Designing a minibinder against an Aeromonas transposase

The target is a transposase from Aeromonas, possibly a single domain of it.

Target sequence: MVQDMPVGPVCNEIAEPLREALAKASATVAEFAQVIIDRYWQEFRRKNQDQRHLPEDRRQLGRYAPNMRRHKANNKIYFVWRNYQPTRKGTRKGRILGVDIKPAKGLHYTEKQFMAYARPWEFSLIVRTERQLAALRELQEGIHKHIVHLAKCERVFEWKQQLEIDKSAIPTTPKLTEINKGEVRKTIAEYEAELSRELEIKTLDNM

Starting binder sequence: MSIQIVLVLIAAESPEARRFARQLFELALDEDSGITDEEIYEEIRRFYRRRGMSDEEFERMMDALMNFDFRS

In silico complex, binder last:
Amino acid sequence: MVQDMPVGPVCNEIAEPLREALAKASATVAEFAQVIIDRYWQEFRRKNQDQRHLPEDRRQLGRYAPNMRRHKANNKIYFVWRNYQPTRKGTRKGRILGVDIKPAKGLHYTEKQFMAYARPWEFSLIVRTERQLAALRELQEGIHKHIVHLAKCERVFEWKQQLEIDKSAIPTTPKLTEINKGEVRKTIAEYEAELSRELEIKTLDNM
Amino acid sequence: MSIQIVLVLIAAESPEARRFARQLFELALDEDSGITDEEIYEEIRRFYRRRGMSDEEFERMMDALMNFDFRS
């Protein structure tokens, strides 16, 4: 269903409210993801604290925790898991440095990625939390795809607006005869083939 | 589609809807609350009823939201 839309006011009346709605939706998904992440960290910290009474070599400090990132290039918000391996050499005097884990299955993490090193107390929490985050990750992906698509549509409308402005000036566009040059050449070749056949037929007729 | 994701979609409508949805979402995550999906569904119904939505309009809206496929 293609319409010749008026340039300017109609484009703004449609695109601006949609852009605002998509931005609000993305921010809302991020807000709710933050609730999930904060609840994980609350339990993560509590479980680590509960083990402070144990000798240091017997502590089972949590290995994995989720976080939120904003990608600079496309402004997309990502929900990532980080590995907080306390044995990394970059750790300084009680500081725990996290390292991002890449999802094994497209946008999503698998239980396998955590199974070998997740502490017994955190594994079920990881699985539950990732199930919740995965749903929001899918929603955020869909919203971002629509944001990208809307931006592309807006560029198409802007290009059409520029073409309409250019039409009001004296055109320098080639005439129809210039566009048909290739077609005429093919037609000439066809006429030449017909003449060749006609000459052969005429020769057969004189025999 | 989970009722929790429906809350996220509702939350995007207005500051009032966001506060309402946020409170229910936090209750749904709280294991001690015991709130059920059915209870959340009925709270959503009450929220829209106060805003003048008929039960028929509400059921159509919820069917659309619950069956929304954002992965395609």

Every structure and binding outcome here is computed, and none has been measured.

Candidate 1. What does Ile5Ala + Ala12Ser + Phe25Gln do to the starting binder?

Result: Predicted binding is about the same, and the starting design stays. Binder Ala5 only grazes target Ala135 and Leu136, where isoleucine packed. Gln25 gives up target Ile36 but hydrogen-bonds to the backbone of target Phe32. Binder Gln4 now packs against target Ile36, Gln132 and Leu136, which may compensate.

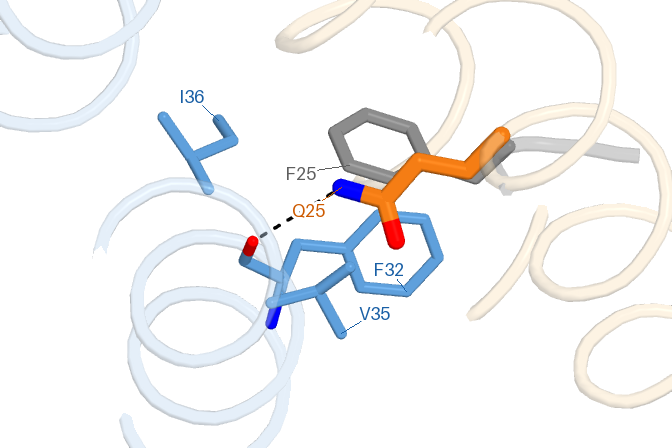
Phe25Gln beside target Phe32, Val35 and Ile36, with the old side chain gray, the new one orange and target residues blue. These views use one predicted model apiece and draw its polar contacts as dashes; some don't hold up in repeat predictions, and the text doesn't count them.

Candidate 2. How does Arg18His + Glu31Pro + Phe70Pro compare?

Result: It is a better predicted binder and becomes the best design so far. Binder His18 hydrogen-bonds to target Glu31, where arginine only packed, and Pro70 touches target Glu138 as well as Leu139. These gains may outweigh the lost salt bridge between binder position 31 and target Arg128.

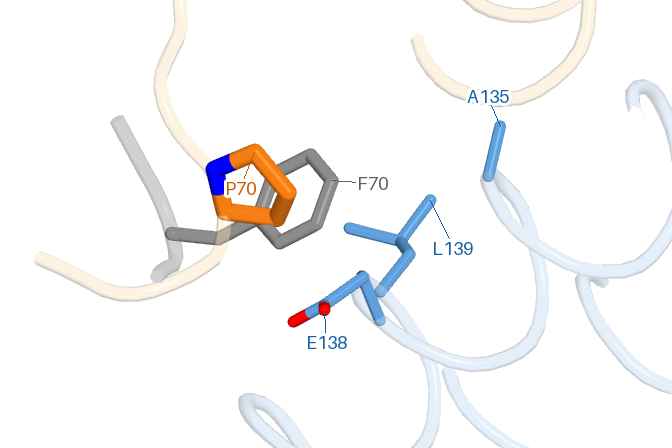
Phe70Pro with target Ala135, Glu138 and Leu139.

Candidate 3. What follows from Val8Ala?

Result: This mutation is predicted to impair binding severely and is dropped. Binder Val8 sits against target Val29 and Phe32, and with alanine no reliable complex emerges. A lone methyl group probably fills too little of this hydrophobic spot.

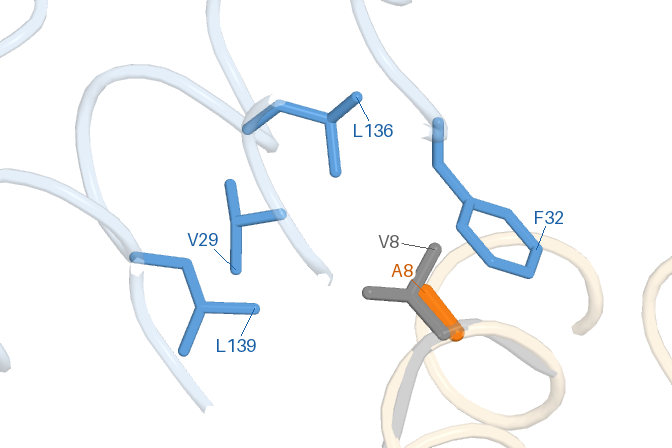
Val8Ala laid onto the earlier pose, with target Val29, Phe32, Leu136 and Leu139.

Candidate 4. What about Ala11Gly?

Result: Predicted binding hardly moves, and the mutation is not kept. Binder position 11 loses its packing against target Phe32, while neighboring Ala12 settles against target Ala25 and Thr28, perhaps an even trade.

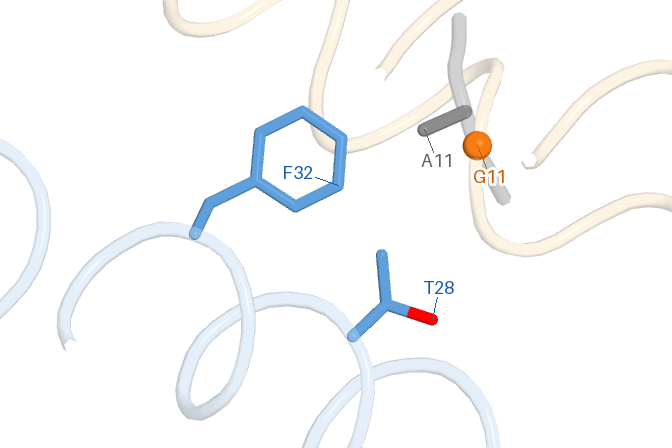
Ala11Gly with target Thr28 and Phe32.

Candidate 5. How does Val8Thr + Pro31Glu + Arg50Glu fare?

Result: It is a poorer predicted binder and is set aside. Binder Thr8 touches target Thr28, Val29 and Leu139 but loses valine's packing against Phe32. Binder Glu31 regains its salt bridge to target Arg128, and Glu50 makes no lasting contact. The loss cannot be assigned to one mutation.

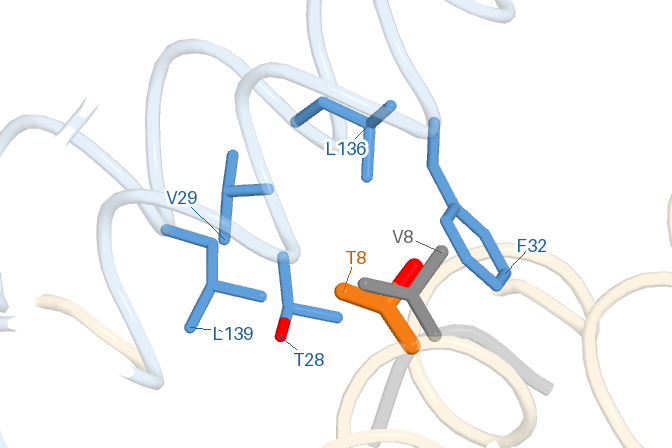
Val8Thr with target Thr28, Val29, Phe32, Leu136 and Leu139.

Candidate 6. What is the effect of Ile5Thr + Leu9Ile + Pro70Asp?

Result: Binding is predicted to be similar, and nothing is carried forward. Binder Thr5 keeps target Ala135 but not Leu136, Ile9 leaves target Leu139, and Asp70 loses proline's contacts. Why these losses cost so little is unclear.

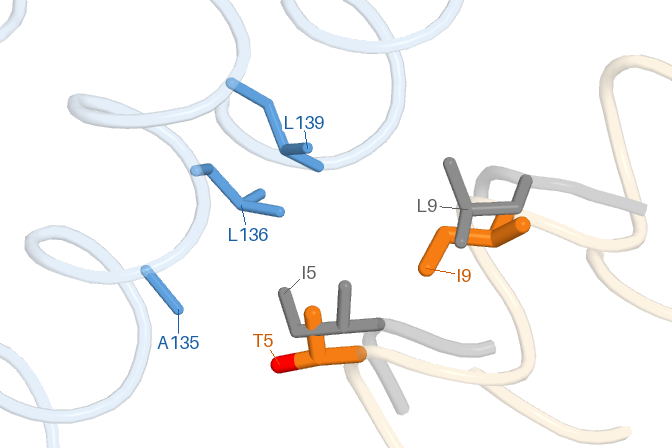
Ile5Thr + Leu9Ile with target Ala135, Leu136 and Leu139.

Candidate 7. What happens with Glu13Met + Ala21Gly?

Result: The pair is predicted to improve binding, and both are kept. Binder position 13 stays off the target, and position 21 still only brushes target Phe32. Elsewhere, binder Ala12 gains target Thr28 and binder Phe68 gains target Leu139, while binder Leu29 loses target Ile36, suggesting a small shift in seating.

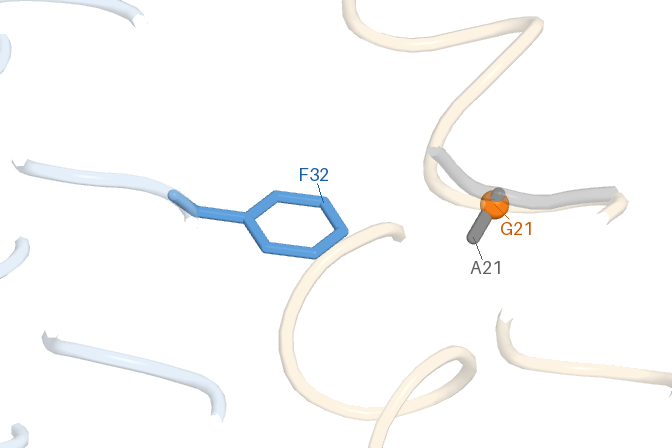
Ala21Gly with target Phe32.

Candidate 8. Where does Val8Tyr + Leu29Ile + Pro70His lead?

Result: This is a far poorer predicted binder, and it is discarded. No convincing bound arrangement is found. Binder Val8 was nestled among target Val29, Phe32 and Leu136, where tyrosine may be too bulky, though the other mutations could contribute.

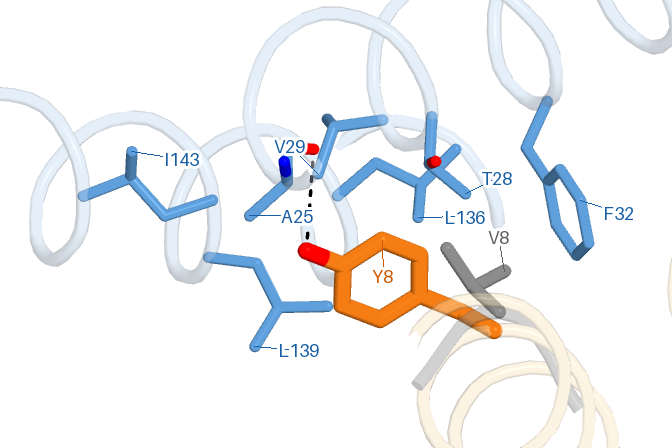
Val8Tyr amid target residues including Val29, Phe32, Leu136 and Leu139.

Candidate 9. What does Ile5Val do?

Result: It is predicted to improve binding and joins the best design so far. Binder position 5 shifts from target Ala135 and Leu136 to Leu139. Binder Leu29 regains target Ile36, although Gln4 loses a hydrogen bond to target Gln132. Being shorter but still hydrophobic, valine may let the first helix fit more snugly.

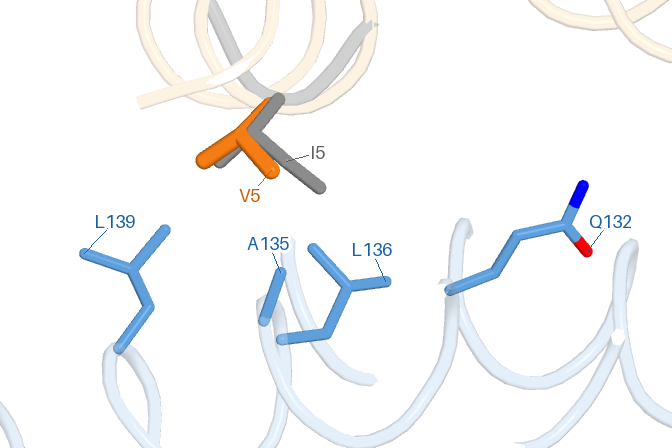
Ile5Val with target Gln132, Ala135, Leu136 and Leu139.

Candidate 10. How does Ile3Met + Gly21Ala + Arg71Ser compare?

Result: The combination is predicted to impair binding and is left behind. Binder Ser71 loses arginine's salt bridge to target Glu138, and Val8 slips off target Leu136. Contacts at binder positions 3 and 21 are unchanged, which does not rule out an effect from either.

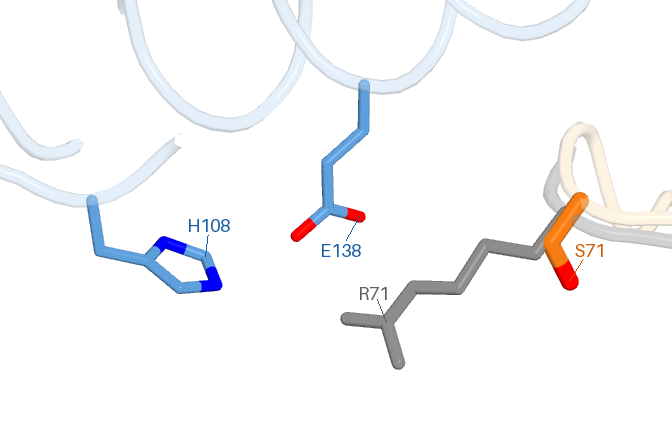
Arg71Ser with target His108 and Glu138.

Candidate 11. What about Arg71Asn alone?

Result: Predicted binding is essentially unchanged, so Arg71 stays. Binder Asn71 merely skims target Glu138, Gly142 and Lys145. The salt bridge thus looks dispensable, and its loss alone probably does not explain the previous candidate.

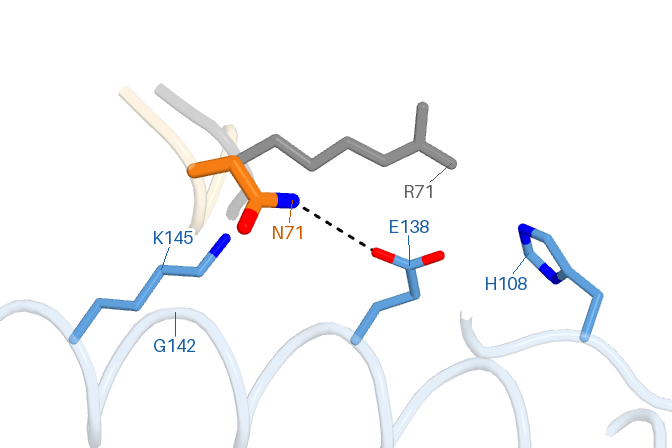
Arg71Asn with target His108, Glu138, Gly142 and Lys145.

Candidate 12. What comes of Val5Gly + Ala12Gln + Arg22Phe?

Result: Predicted binding is greatly impaired, and none is kept. The binder can no longer be placed with confidence. Phenylalanine cannot reproduce Arg22's salt bridge to target Glu31, glycine removes the side chain that met target Leu139, and glutamine may crowd target Thr28. Any of these could be responsible.

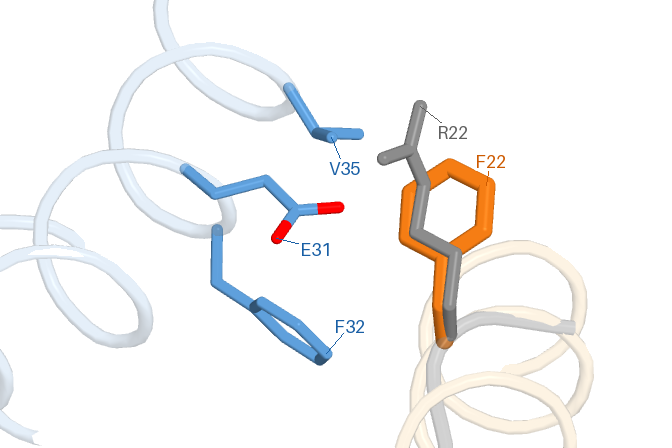
Arg22Phe laid onto the earlier pose, with target Glu31, Phe32 and Val35.

Candidate 13. How does Gln4Leu + Val8Thr + Ala11Gly fare?

Result: It is a better predicted binder, and all three carry forward. Binder Leu4 packs against target Gln132, which glutamine only grazed, and Val5 gains target Ala135. Gly11 largely lets go of target Phe32, but this time Thr8 holds it, along with target Val29 and Leu139. Threonine, close to valine in shape, appears to depend on the mutations accompanying it.

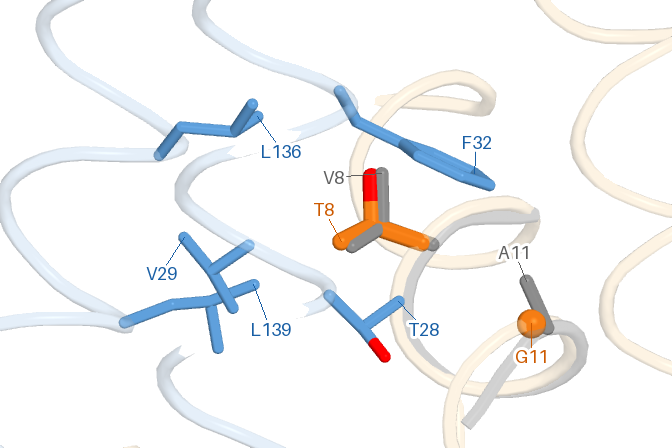
Val8Thr + Ala11Gly with target Thr28, Val29, Phe32, Leu136 and Leu139.

Candidate 14. What is the effect of Arg22Glu + Glu26Asp + Arg71Gln?

Result: The set makes a much poorer predicted binder and is dropped. There is no dependable complex to inspect, but binder Glu22 would put a negative charge beside target Glu31, arginine's former partner. Repulsion is a plausible cause, since binder Glu26 had little contact and position 71 has tolerated a neutral residue.

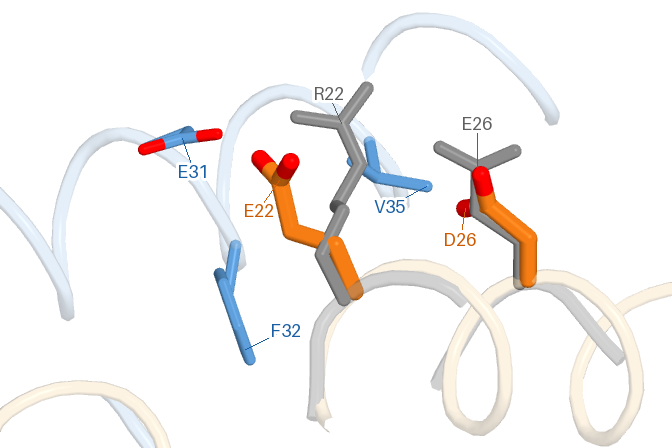
Arg22Glu + Glu26Asp laid onto the earlier pose, with target Glu31, Phe32 and Val35.

Candidate 15. What happens with Thr8Glu + Leu9Phe + Asp30Gln?

Result: These mutations are predicted to impair binding sharply and are not adopted. The binder's placement becomes uncertain. Its Glu8 would probably bury a charge among target Val29, Phe32 and Leu139, and Phe9 may crowd the spot where leucine met target Leu139.

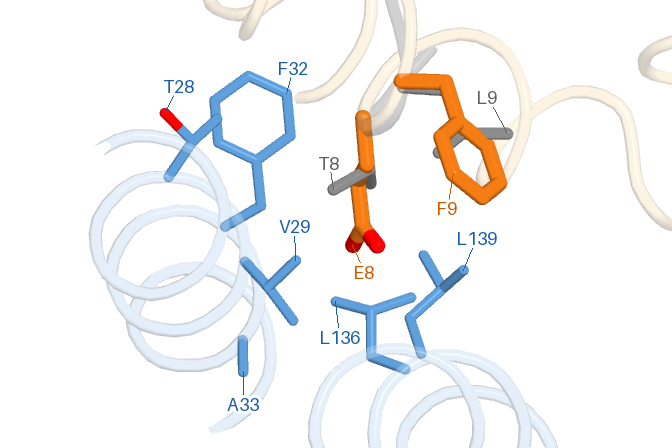
Thr8Glu + Leu9Phe laid onto the earlier pose, with target residues including Val29, Phe32 and Leu139.

Candidate 16. Where does Ser2Lys + Arg19Pro + Leu24Met lead?

Result: Binding is predicted to improve, making this the best design so far. None of these positions holds a stable target contact before or after. Binder Met1 newly packs against target Arg131 and Gln132, and His18 against target Thr28, so the benefit is presumably indirect.

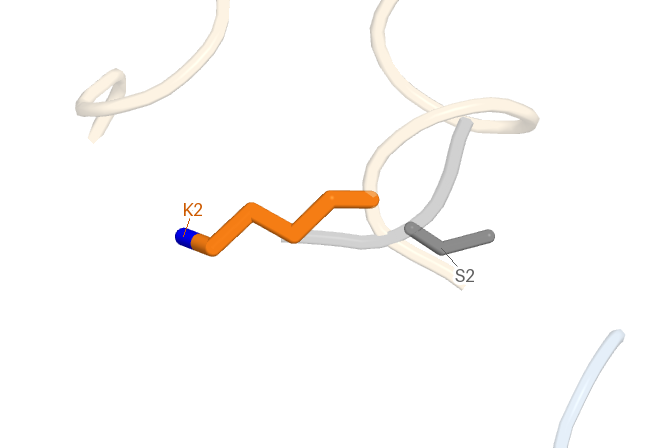
Ser2Lys, with no target residue near enough to draw.

Candidate 17. What does Gly21Tyr + Pro70Trp do?

Result: It gives a far poorer predicted binder and is rejected. No trustworthy bound structure appears. Binder Gly21 lay close to target Phe32, and Pro70 rested on target Glu138 and Leu139. A large aromatic ring may not fit at one or both sites.

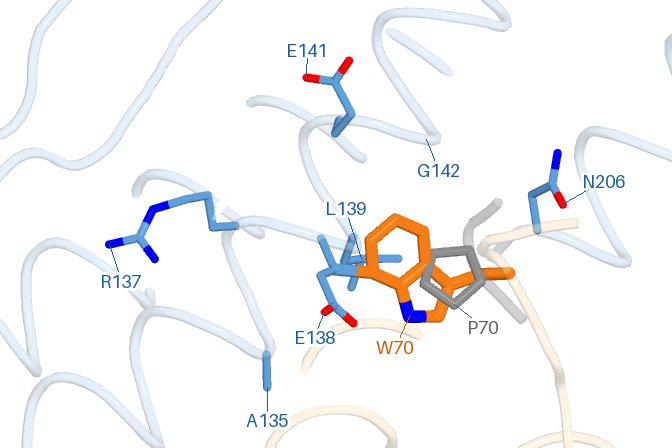
Pro70Trp with target residues including Ala135, Glu138, Leu139 and Gly142.

The best design overall is candidate 16, a far better predicted binder than the start, with a confidently modelled interface. Its sequence: MKILVVLTLIGAMSPEAHPFGRQMFELALDPDSGITDEEIYEEIRRFYRRRGMSDEEFERMMDALMNFDPRS

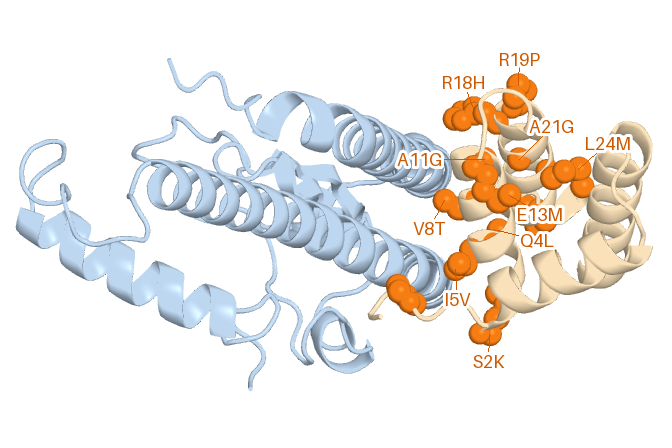
The final complex, with the target pale blue, the binder pale orange and side chains that differ from the start as orange spheres.

The predictions favor a binder that covers the target's hydrophobic helical surface with compact side chains. On the binder's first helix, position 8 suits valine or, in some combinations, threonine against target Val29 and Phe32. Valine is preferred to isoleucine at position 5, beside target Ala135 and Leu139. On the second helix, Phe25 and Leu29 together cover target Phe32, Val35 and Ile36, while His18 and Arg22 offer target Glu31 a hydrogen bond and a positive charge. Binder Pro70 and Arg71 reach target Glu138 but appear replaceable.

The predictions most clearly disfavor alanine at binder position 8. Less certainly, because these mutations came in groups, they argue against tyrosine or glutamate there, glycine at 5, replacing Arg22, and large rings at 21 or 70.